Mutating an antibody against a retrotransposon Pol protein

The starting design is an antibody Fv that sits on its target mainly through CDR-H3 and CDR-L2. The target sequence comes from the retrovirus-related Pol polyprotein from transposon TNT 1-94 of Austropuccinia psidii MF-1. Every structure and outcome here is a model's prediction rather than an experimental finding.

Target: MFNRKARIWSKFQKLMYDDSLKDFIENTQKCLNDISAVGIAVEEDILAFSILTKLPEEFHFLIEKATLNAETQGNPNTILNVLHEAALKEEALSMDNTRSLVIKKDNFP

Starting design: VH: EVQLVQSGAEVKKPGSSVKVSCKASGGTFSNVTYNWVRQAPGQGLEWMGGIFALNGSTNYAQKFQGRVTITADESTSTAYMELSSLRSEDTAVYFCARQGRYNPSTLRIWGQGTMVTVSS VL: QSVLTQPPSASGTPGLRVTISCSGSSSNIGSNDVNWYQHLPGTAPKLLIHSDDFRRSGVPDRFSGSKSGTSASLAISGLQSEDEADYYCAAVDSSLGGFVFGGGTKLTVL

Structure prediction before any mutation:
């Protein structure tokens, strides 16, 4: 029981964006559903900030521009809706390409 | 959407070399590692090596060290794999694969493969 | 001989569950993420599962991955005829300094 909660939380912590906004949205939603189903008590703003830290900085700017105020950014569903709209409009791909040279990964495993 | 398109099938004689190309479109080329993986008939997938396109840094599997040369041409968004001193056991389908930009443990996008046949 | 060990074949009945094992070592699966690729001969391999247990977008939720110690497993529930393919586990090997693959498992749906 504790082991199951820890495993579900660790999976969410491990999640990262990798060139597919659709992949990220689907996996994030699954993790949030699992967190809720197993009864991990965590504030919504903590979940929202955790989602933001998994994204490159160019998405933080997108979310800020697309939301009405900082309180809506503290809601995980609001962040996912903004990302979903961006995926449909291809803005995330454009933003990703624009900022990719600033956010470099190690070139080998 | 990123796509990788490889050069066409080749028939080569033992002792010669082959150079397979892999053209990337629909995304950034430079800050990404491109890998080459082959599959001999009836065999599994085998990693050969890769190149970080931004600075040309290469990493080769020990088995192919000395025979494989991987290069990248940013101006054409194309990666190349050249395998020299070909033998019949080098007959295989050769794939290029684009490594995850943020998760380097993944081979996220693959080319269609290039059949290379080595025969007398 | 592949660095990661998979059964060469597996079979399952439509609608049921099948699992494919992958055994490695501390230098690969034990310390690095496991990925799973689906390969239909004549086509490009396709990333199915990454980071041990995350599905790539568009992969049905009946596919799941897991890892324990130096071993990993791919599970397919609700098995369908289109799941018939070759499946490969893969990981970075820190000792060899590159990607290593399992030998592949040919899944037959009967």
């Amino acid at each position: 029981m504790f082991n199951r909660k820890a495993r579900i939380w660790s999976k969410f912590q491990k999640l990262m964006y990798d060139d597919s906004l659709k992949d990220f949205i689907e996996n994030t939603q699954k993790c949030l559903n699992d967190i809720s189903a197993v009864g991990i008590a965590v504030e919504e703003d903590i979940l929202a900030f955790s989602i933001l830290t998994k994204l490159p900085e160019e998405f933080h700017f997108l979310i800020e521009k697309a939301t009405l105020n900082a309180e809506t950014q503290g809601n995980p569903n609001t962040i996912l809706n903004v990302l979903h709209e961006a995926a449909l409009k291809e803005e995330a791909l454009s933003m990703d390409n624009t900022r990719s040279l600033v956010i470099k990964k190690d070139n080998f495993p | 959407e990123v796509q990788l398109v490889q050069s066409g099938a080749e028939v080569k004689k033992p002792g010669s070399s082959v150079k397979v190309s892999c053209k990337a479109s629909g995304g950034t080329f430079s800050n990404v590692t491109y890998n080459w993986v082959r599959q001999a008939p009836g065999q599994g997938l085998e990693w050969m090596g890769g190149i970080f396109a931004l600075n040309g840094s290469t990493n080769y599997a020990q088995k192919f060290q000395g025979r494989v040369t991987i290069t990248a041409d940013e101006s054409t968004s194309t990666a190349y794999m050249e395998l020299s001193s070909l033998r019949s056991e080098d007959t295989a389908v050769y794939f290029c694969a684009r490594q995850g930009r943020y998760n380097p443990s993944t081979l996220r996008i693959w080319g269609q493969g290039t059949m290379v046949t080595v025969s007398s | 001989q592949s660095v990661l060990t998979q059964p060469p074949s597996a079979s399952g009945t439509p609608g049921l569950r099948v699992t494919i094992s992958c055994s490695g070592s501390s230098s690969n699966i034990g310390s690095n993420d496991v990925n799973w690729y689906q390969h239909l001969p004549g086509t490009a391999p396709k990333l199915l599962i990454h980071s041990d247990d995350f599905r790539r977008s568009g992969v049905p939720d009946r596919f799941s991955g897991s890892k324990s110690g130096t071993s990993a497993s791919l599970a397919i529930s609700g098995l369908q005829s289109e799941d018939e393919a070759d499946y490969y586990c893969a990981a970075v090997d820190s000792s060899l300094g590159g990607f290593v693959f399992g030998g592949g498992t040919k899944l037959t749906v009967l």

Antibody residues are marked heavy or light and numbered sequentially along each chain; all others belong to the target. On one side, heavy R98, R101 and R108 reach the acidic patch of target D18, D19 and D23, with heavy Y102 and N103 alongside. On the other, light D33 and D52 form salt bridges with target K14, while light F54 lies against the neighboring helices. This is our first working design.

What happens with heavy N103D and light F54L, when the asparagine has a backbone hydrogen bond with target D18 and the phenylalanine rests against K11, K14, L15 and N27? The pair is predicted to bind worse, and the model cannot place the antibody reliably. The new carboxylate may repel D18, and leucine may cover less surface than the ring.

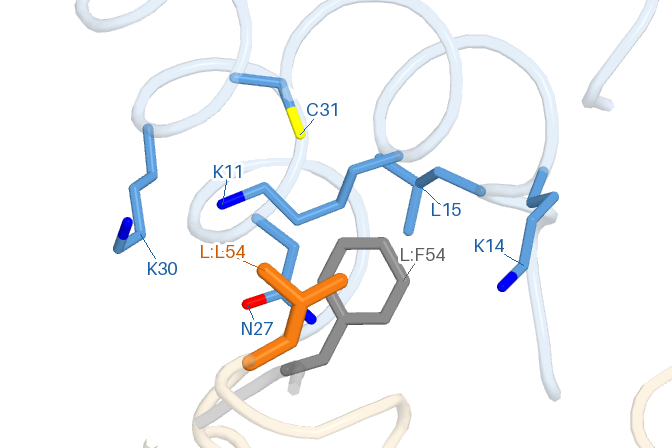
Light F54L near target K11, K14, L15 and N27, with the old side chain gray, the new one orange and target residues blue. Throughout, dashed lines are the polar contacts of just the one model drawn; a bond that most other predictions lack is treated as absent in the text.

Light S51 has a backbone hydrogen bond with target K14. How does light S51E fare, joined by heavy T58M and light V92L at positions without lasting contacts? The calculation disfavors it. The antibody shifts, the glutamate only grazes K14, and light D53 loses its bond to target K11. A nearby opposite charge does not guarantee a salt bridge.

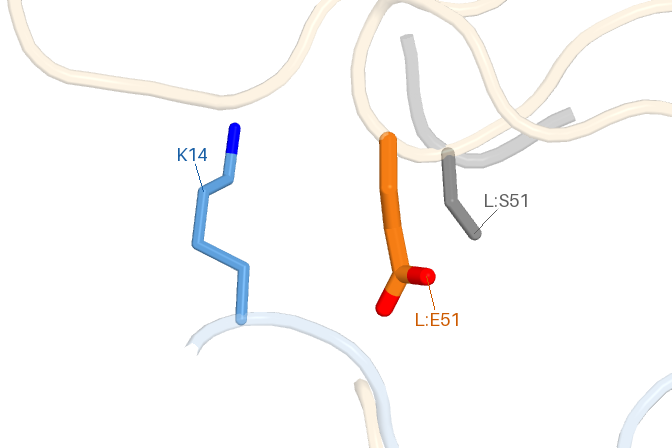
Light S51E beside target K14.

What if light F54W enlarges the ring against the helices, heavy R98P replaces a salt-bridge partner of target D19, and heavy F52K changes a noncontacting residue? The modelled interface deteriorates. Tryptophan reaches target C31 but leaves K14, proline holds nothing, and heavy R101 and Y102 lose their backbone bonds to D18. Proline may distort CDR-H3, though its effect is not isolated.

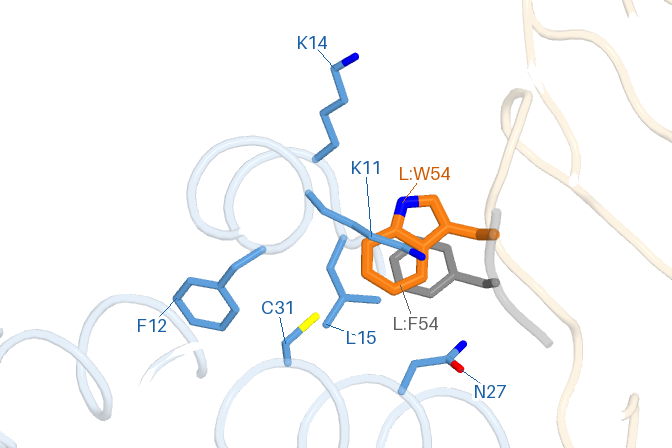
Light F54W among target K11, K14, L15, N27 and C31.

Heavy Y102 lies against target Y17, D18 and P56. What comes of combining heavy Y102R with light F54L at the helix contact? Predicted binding is far worse, and no dependable arrangement emerges. Removing aromatic surface from both chains may be too costly, but we cannot divide the blame.

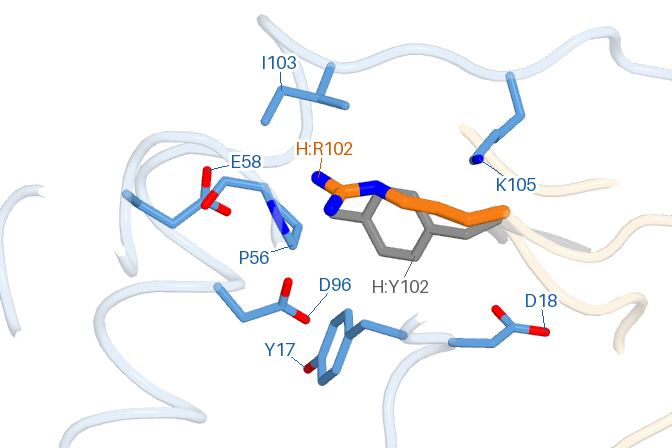
Heavy Y102R, laid onto the earlier pose, near target Y17, D18, P56 and D96.

Heavy R108 bonds to the backbone of target D18 and pairs with D23. What does heavy R108K do, along with heavy N31G outside the contact area? The calculation finds little difference, and the working design stays. Lysine keeps the D18 bond but loses the salt bridge. As the antibody shifts, some light-chain bonds go, while light S57 gains one to D23, perhaps in partial compensation.

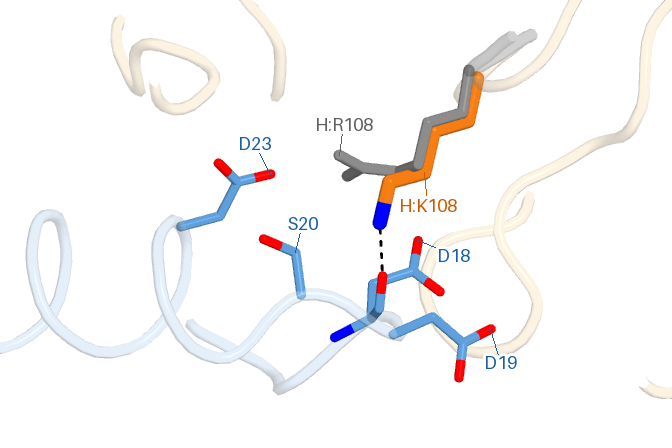
Heavy R108K near target D18, D19, S20 and D23.

How about heavy N103S and light S51K, at positions bonded to target D18 and K14 respectively, plus heavy F52Y at a noncontacting one? Predicted binding is about level, and none is kept. Serine's backbone bond goes to target D19, and lysine preserves the one to K14. Heavy R98 and light D33 lose salt bridges while light D53 gains one, so the changes may roughly cancel.

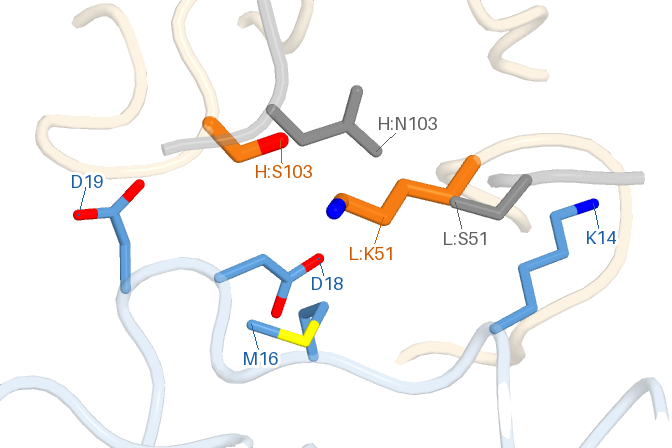
Heavy N103S and light S51K with target K14, M16, D18 and D19.

Heavy G100 only brushes target D18, light R56 brushes D23, and light V92 has no regular partner. Is there room for heavy G100R, light R56E and light V92I? The set is strongly disfavored by the calculation, leaving the placement uncertain. Arginine may crowd a turn that needs glycine, and glutamate may be repelled by the acidic patch.

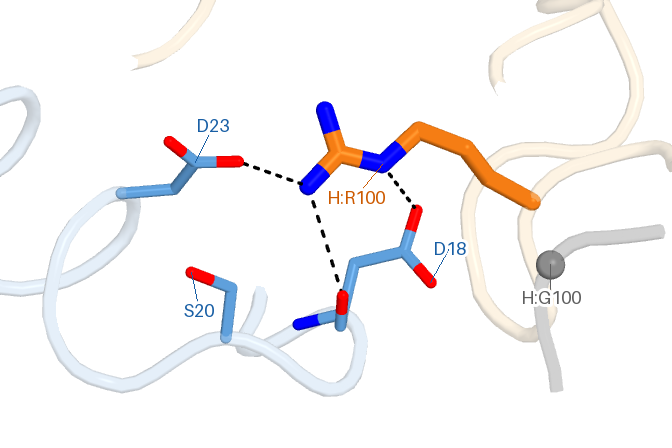
Heavy G100R near target D18, S20 and D23.

Do heavy N31L, T58S and N59L matter, when none of the original residues consistently meets the target? This variant is predicted to bind worse. The replacements also stay clear, and heavy R101 even gains a backbone bond to target D19. The contacts do not explain this result.

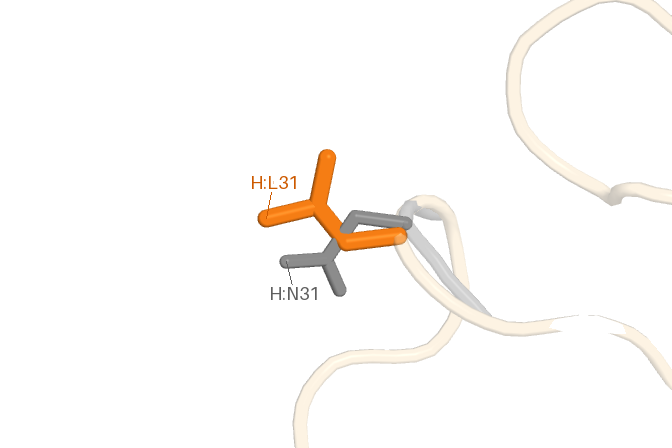
Heavy N31L, with the old binder laid onto the new pose and no target residue close enough to draw.

Light S57 touches target K22 and hydrogen-bonds with D23 and E26. What follows from light S57N, with light F54Y against the helices and heavy S57G away from the target? The modelled interface deteriorates sharply, and its geometry becomes unreliable. The added hydroxyl or the larger amide may fit poorly where CDR-L2 lies close.

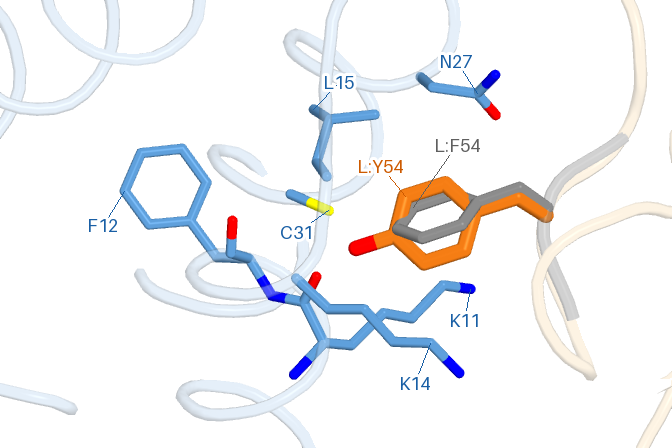
Light F54Y, laid onto the earlier pose, among target K11, K14, L15 and N27.

Heavy R101 pairs with target D19 and has a backbone bond with D18. What of heavy R101Q, together with light F54L at the helices and heavy T33V at a noncontacting site? The calculation disfavors them heavily and settles on no trustworthy pose. Lost charge pairing is a plausible cause, although every round containing light F54L has fared poorly.

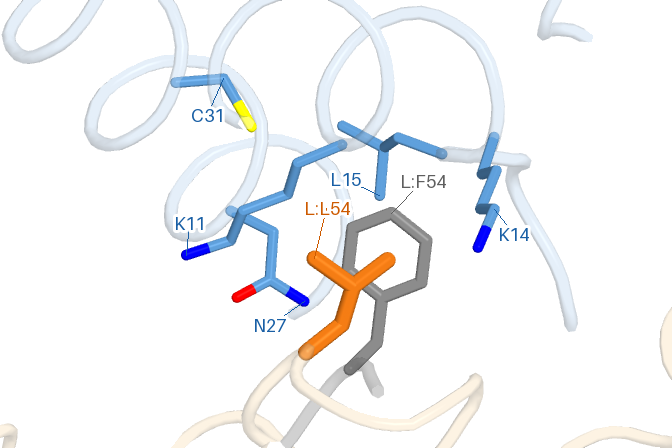
Light F54L beside target K11, K14, L15, N27 and C31.

Suppose heavy R108H replaces the arginine spanning target D18 and D23, and light S51G trims the serine bonded to K14. Which way does that go? The modelled interface improves, and both mutations enter the working design. Histidine rests against D18 and hydrogen-bonds to it, while glycine keeps the backbone bond to K14. A better local fit may outweigh losing the D23 salt bridge and the bond from light S57 to target E26.

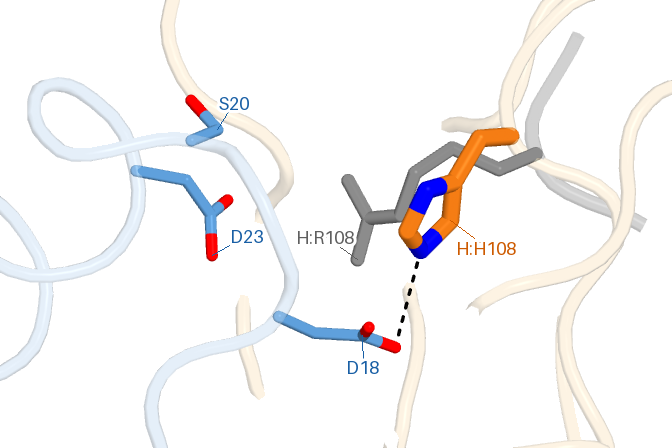
Heavy R108H near target D18, S20 and D23.

Light D33 and D52 both pair with target K14, and light S57 lies along K22 and D23. What do light D33R, D52L and S57Q bring? Predicted binding falls far below the new working design's, with no reliable placement. Removing both acids and putting a positive charge near K14 probably hurts, and glutamine may add crowding.

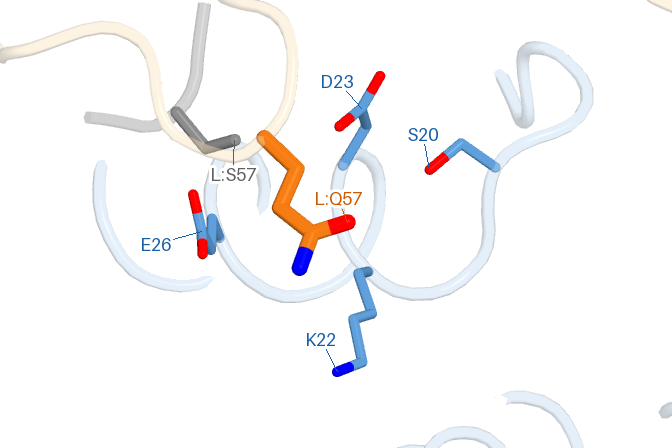
Light S57Q near target S20, K22, D23 and E26.

Light D53 touches target K11 and has a backbone bond with it, while light G98 skims P109. How do light D53Q and G98D compare? They are disfavored by the calculation. Glutamine still touches K11 but lacks the bond, and the new aspartate finds no partner. The pose moves, breaking the links from light D33 to K14 and light H50 to D23, which may explain the decline.

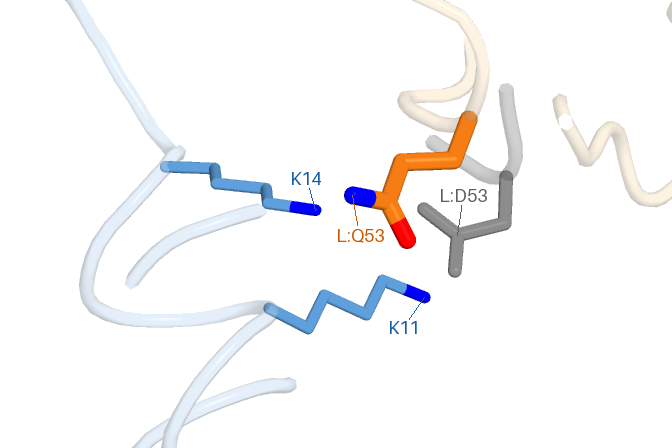
Light D53Q beside target K11 and K14.

In the working design, heavy F52 now leans on target N107 and F108, while heavy N55 has no stable contact. What would you expect of heavy F52Y and N55E? The pair is predicted to bind better and is carried forward. In a shifted pose, tyrosine lies against target R99 and S100, glutamate forms a salt bridge with R99, and heavy T33 gains bonds to S100 and L101. The charge pair may anchor this target loop, though neither mutation is tested alone.

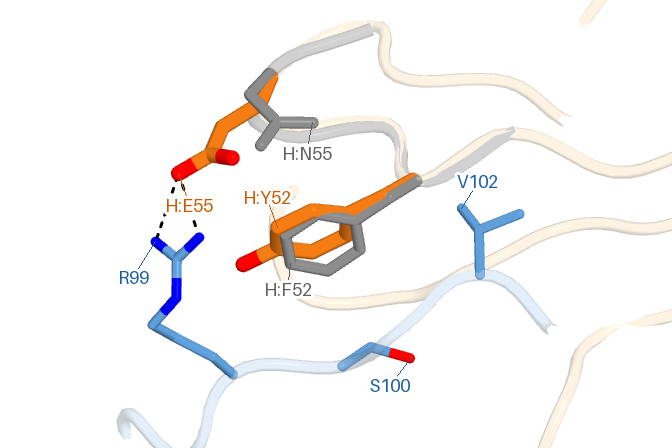
Heavy F52Y and N55E near target R99, S100 and V102, with the old binder laid onto the new pose.

Besides making those bonds, heavy T33 nestles against target L101 and V102, and heavy G50 just reaches V102. What is the effect of heavy T33L and G50D? The modelled interface deteriorates greatly. Neither replacement holds the target, and heavy E55 loses R99. Leucine lacks threonine's hydroxyl and aspartate adds charge near a nonpolar residue, so either could dislodge the loop.

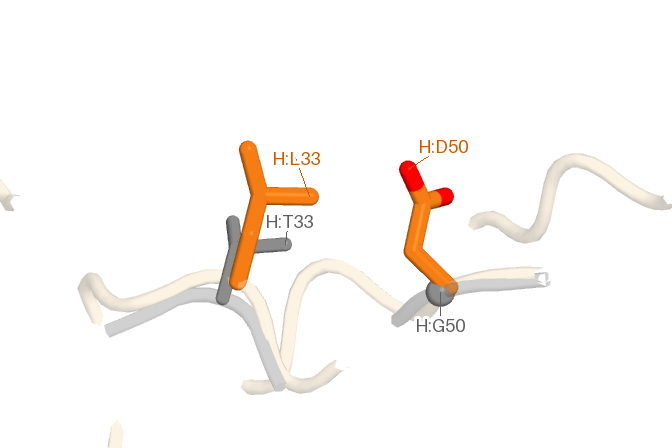
Heavy T33L and G50D, with the old binder laid onto the new pose and no target residue near enough to show.

Heavy P104 presses against target L101 and I103. How does heavy P104S do with light D53Q, at the position bonded to K11? The calculation disfavors the combination. Serine loses the nonpolar contacts, glutamine again lacks the K11 bond, and heavy T33 lets go of S100. Proline's rigid, nonpolar ring probably helps seat the target loop.

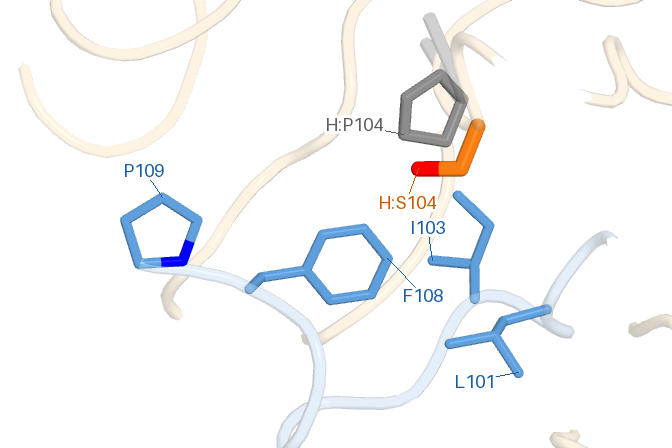
Heavy P104S near target L101, I103, F108 and P109.

Heavy Y102 now bonds with target D96 and T98 as well as D18, heavy V32 grazes S100, and light N32 touches F108. Where do heavy V32Y, heavy Y102R and light N32S lead? They are favored by the calculation and join the working design. Arginine keeps the tyrosine's packing partners, adds M16 and forms a salt bridge with D96. Heavy Y32 meets D19, while light S32 gives up F108. Heavy Y102R fared badly earlier beside light F54L, so the difference may lie in its companions or in the newly engaged target loop.

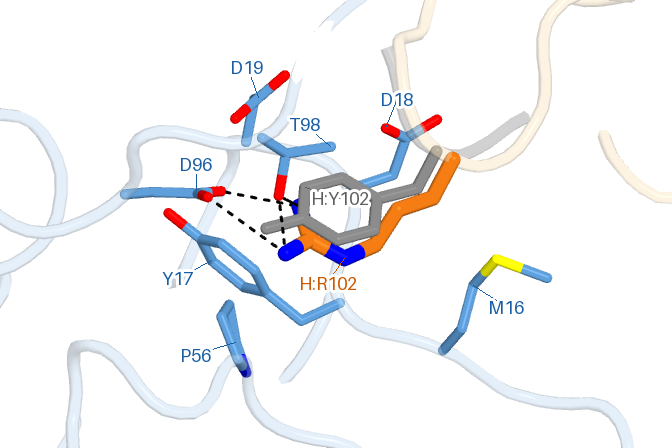
Heavy Y102R among target M16, Y17, D18, P56, D96 and T98.

This last design is the best overall, with a confidently modelled interface and far better predicted binding than the start. It carries heavy V32Y, F52Y, N55E, Y102R and R108H, with light N32S and S51G.

Final design: VH: EVQLVQSGAEVKKPGSSVKVSCKASGGTFSNYTYNWVRQAPGQGLEWMGGIYALEGSTNYAQKFQGRVTITADESTSTAYMELSSLRSEDTAVYFCARQGRRNPSTLHIWGQGTMVTVSS VL: QSVLTQPPSASGTPGLRVTISCSGSSSNIGSSDVNWYQHLPGTAPKLLIHGDDFRRSGVPDRFSGSKSGTSASLAISGLQSEDEADYYCAAVDSSLGGFVFGGGTKLTVL

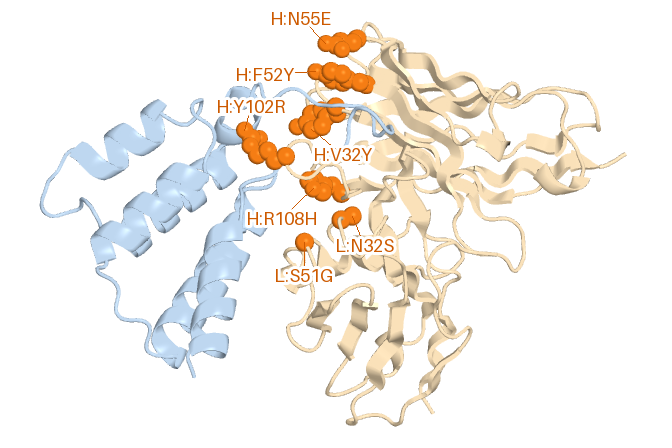
The final complex, with the target pale blue, the binder pale orange and side chains that differ from the start as orange spheres.

What, then, does this target want? Along its helices, the predictions favor acids at light 33 and 52 for target K14, phenylalanine at light 54, aspartate at light 53, and small residues at light 51 and 57. Around target D18, D19 and D96, they favor arginines at heavy 101 and 102 and histidine at heavy 108. For the target loop from R99 to I103, they favor glutamate at heavy 55, tyrosine at heavy 52, threonine's hydroxyl at heavy 33 and proline's ring at heavy 104.

The predictions argue against adding acids beside target D18 or D23, stripping the acids around K14, replacing light F54, or putting bulky or charged residues at heavy 33, 50 and 100. Because the mutations come in groups, each of these preferences remains an inference.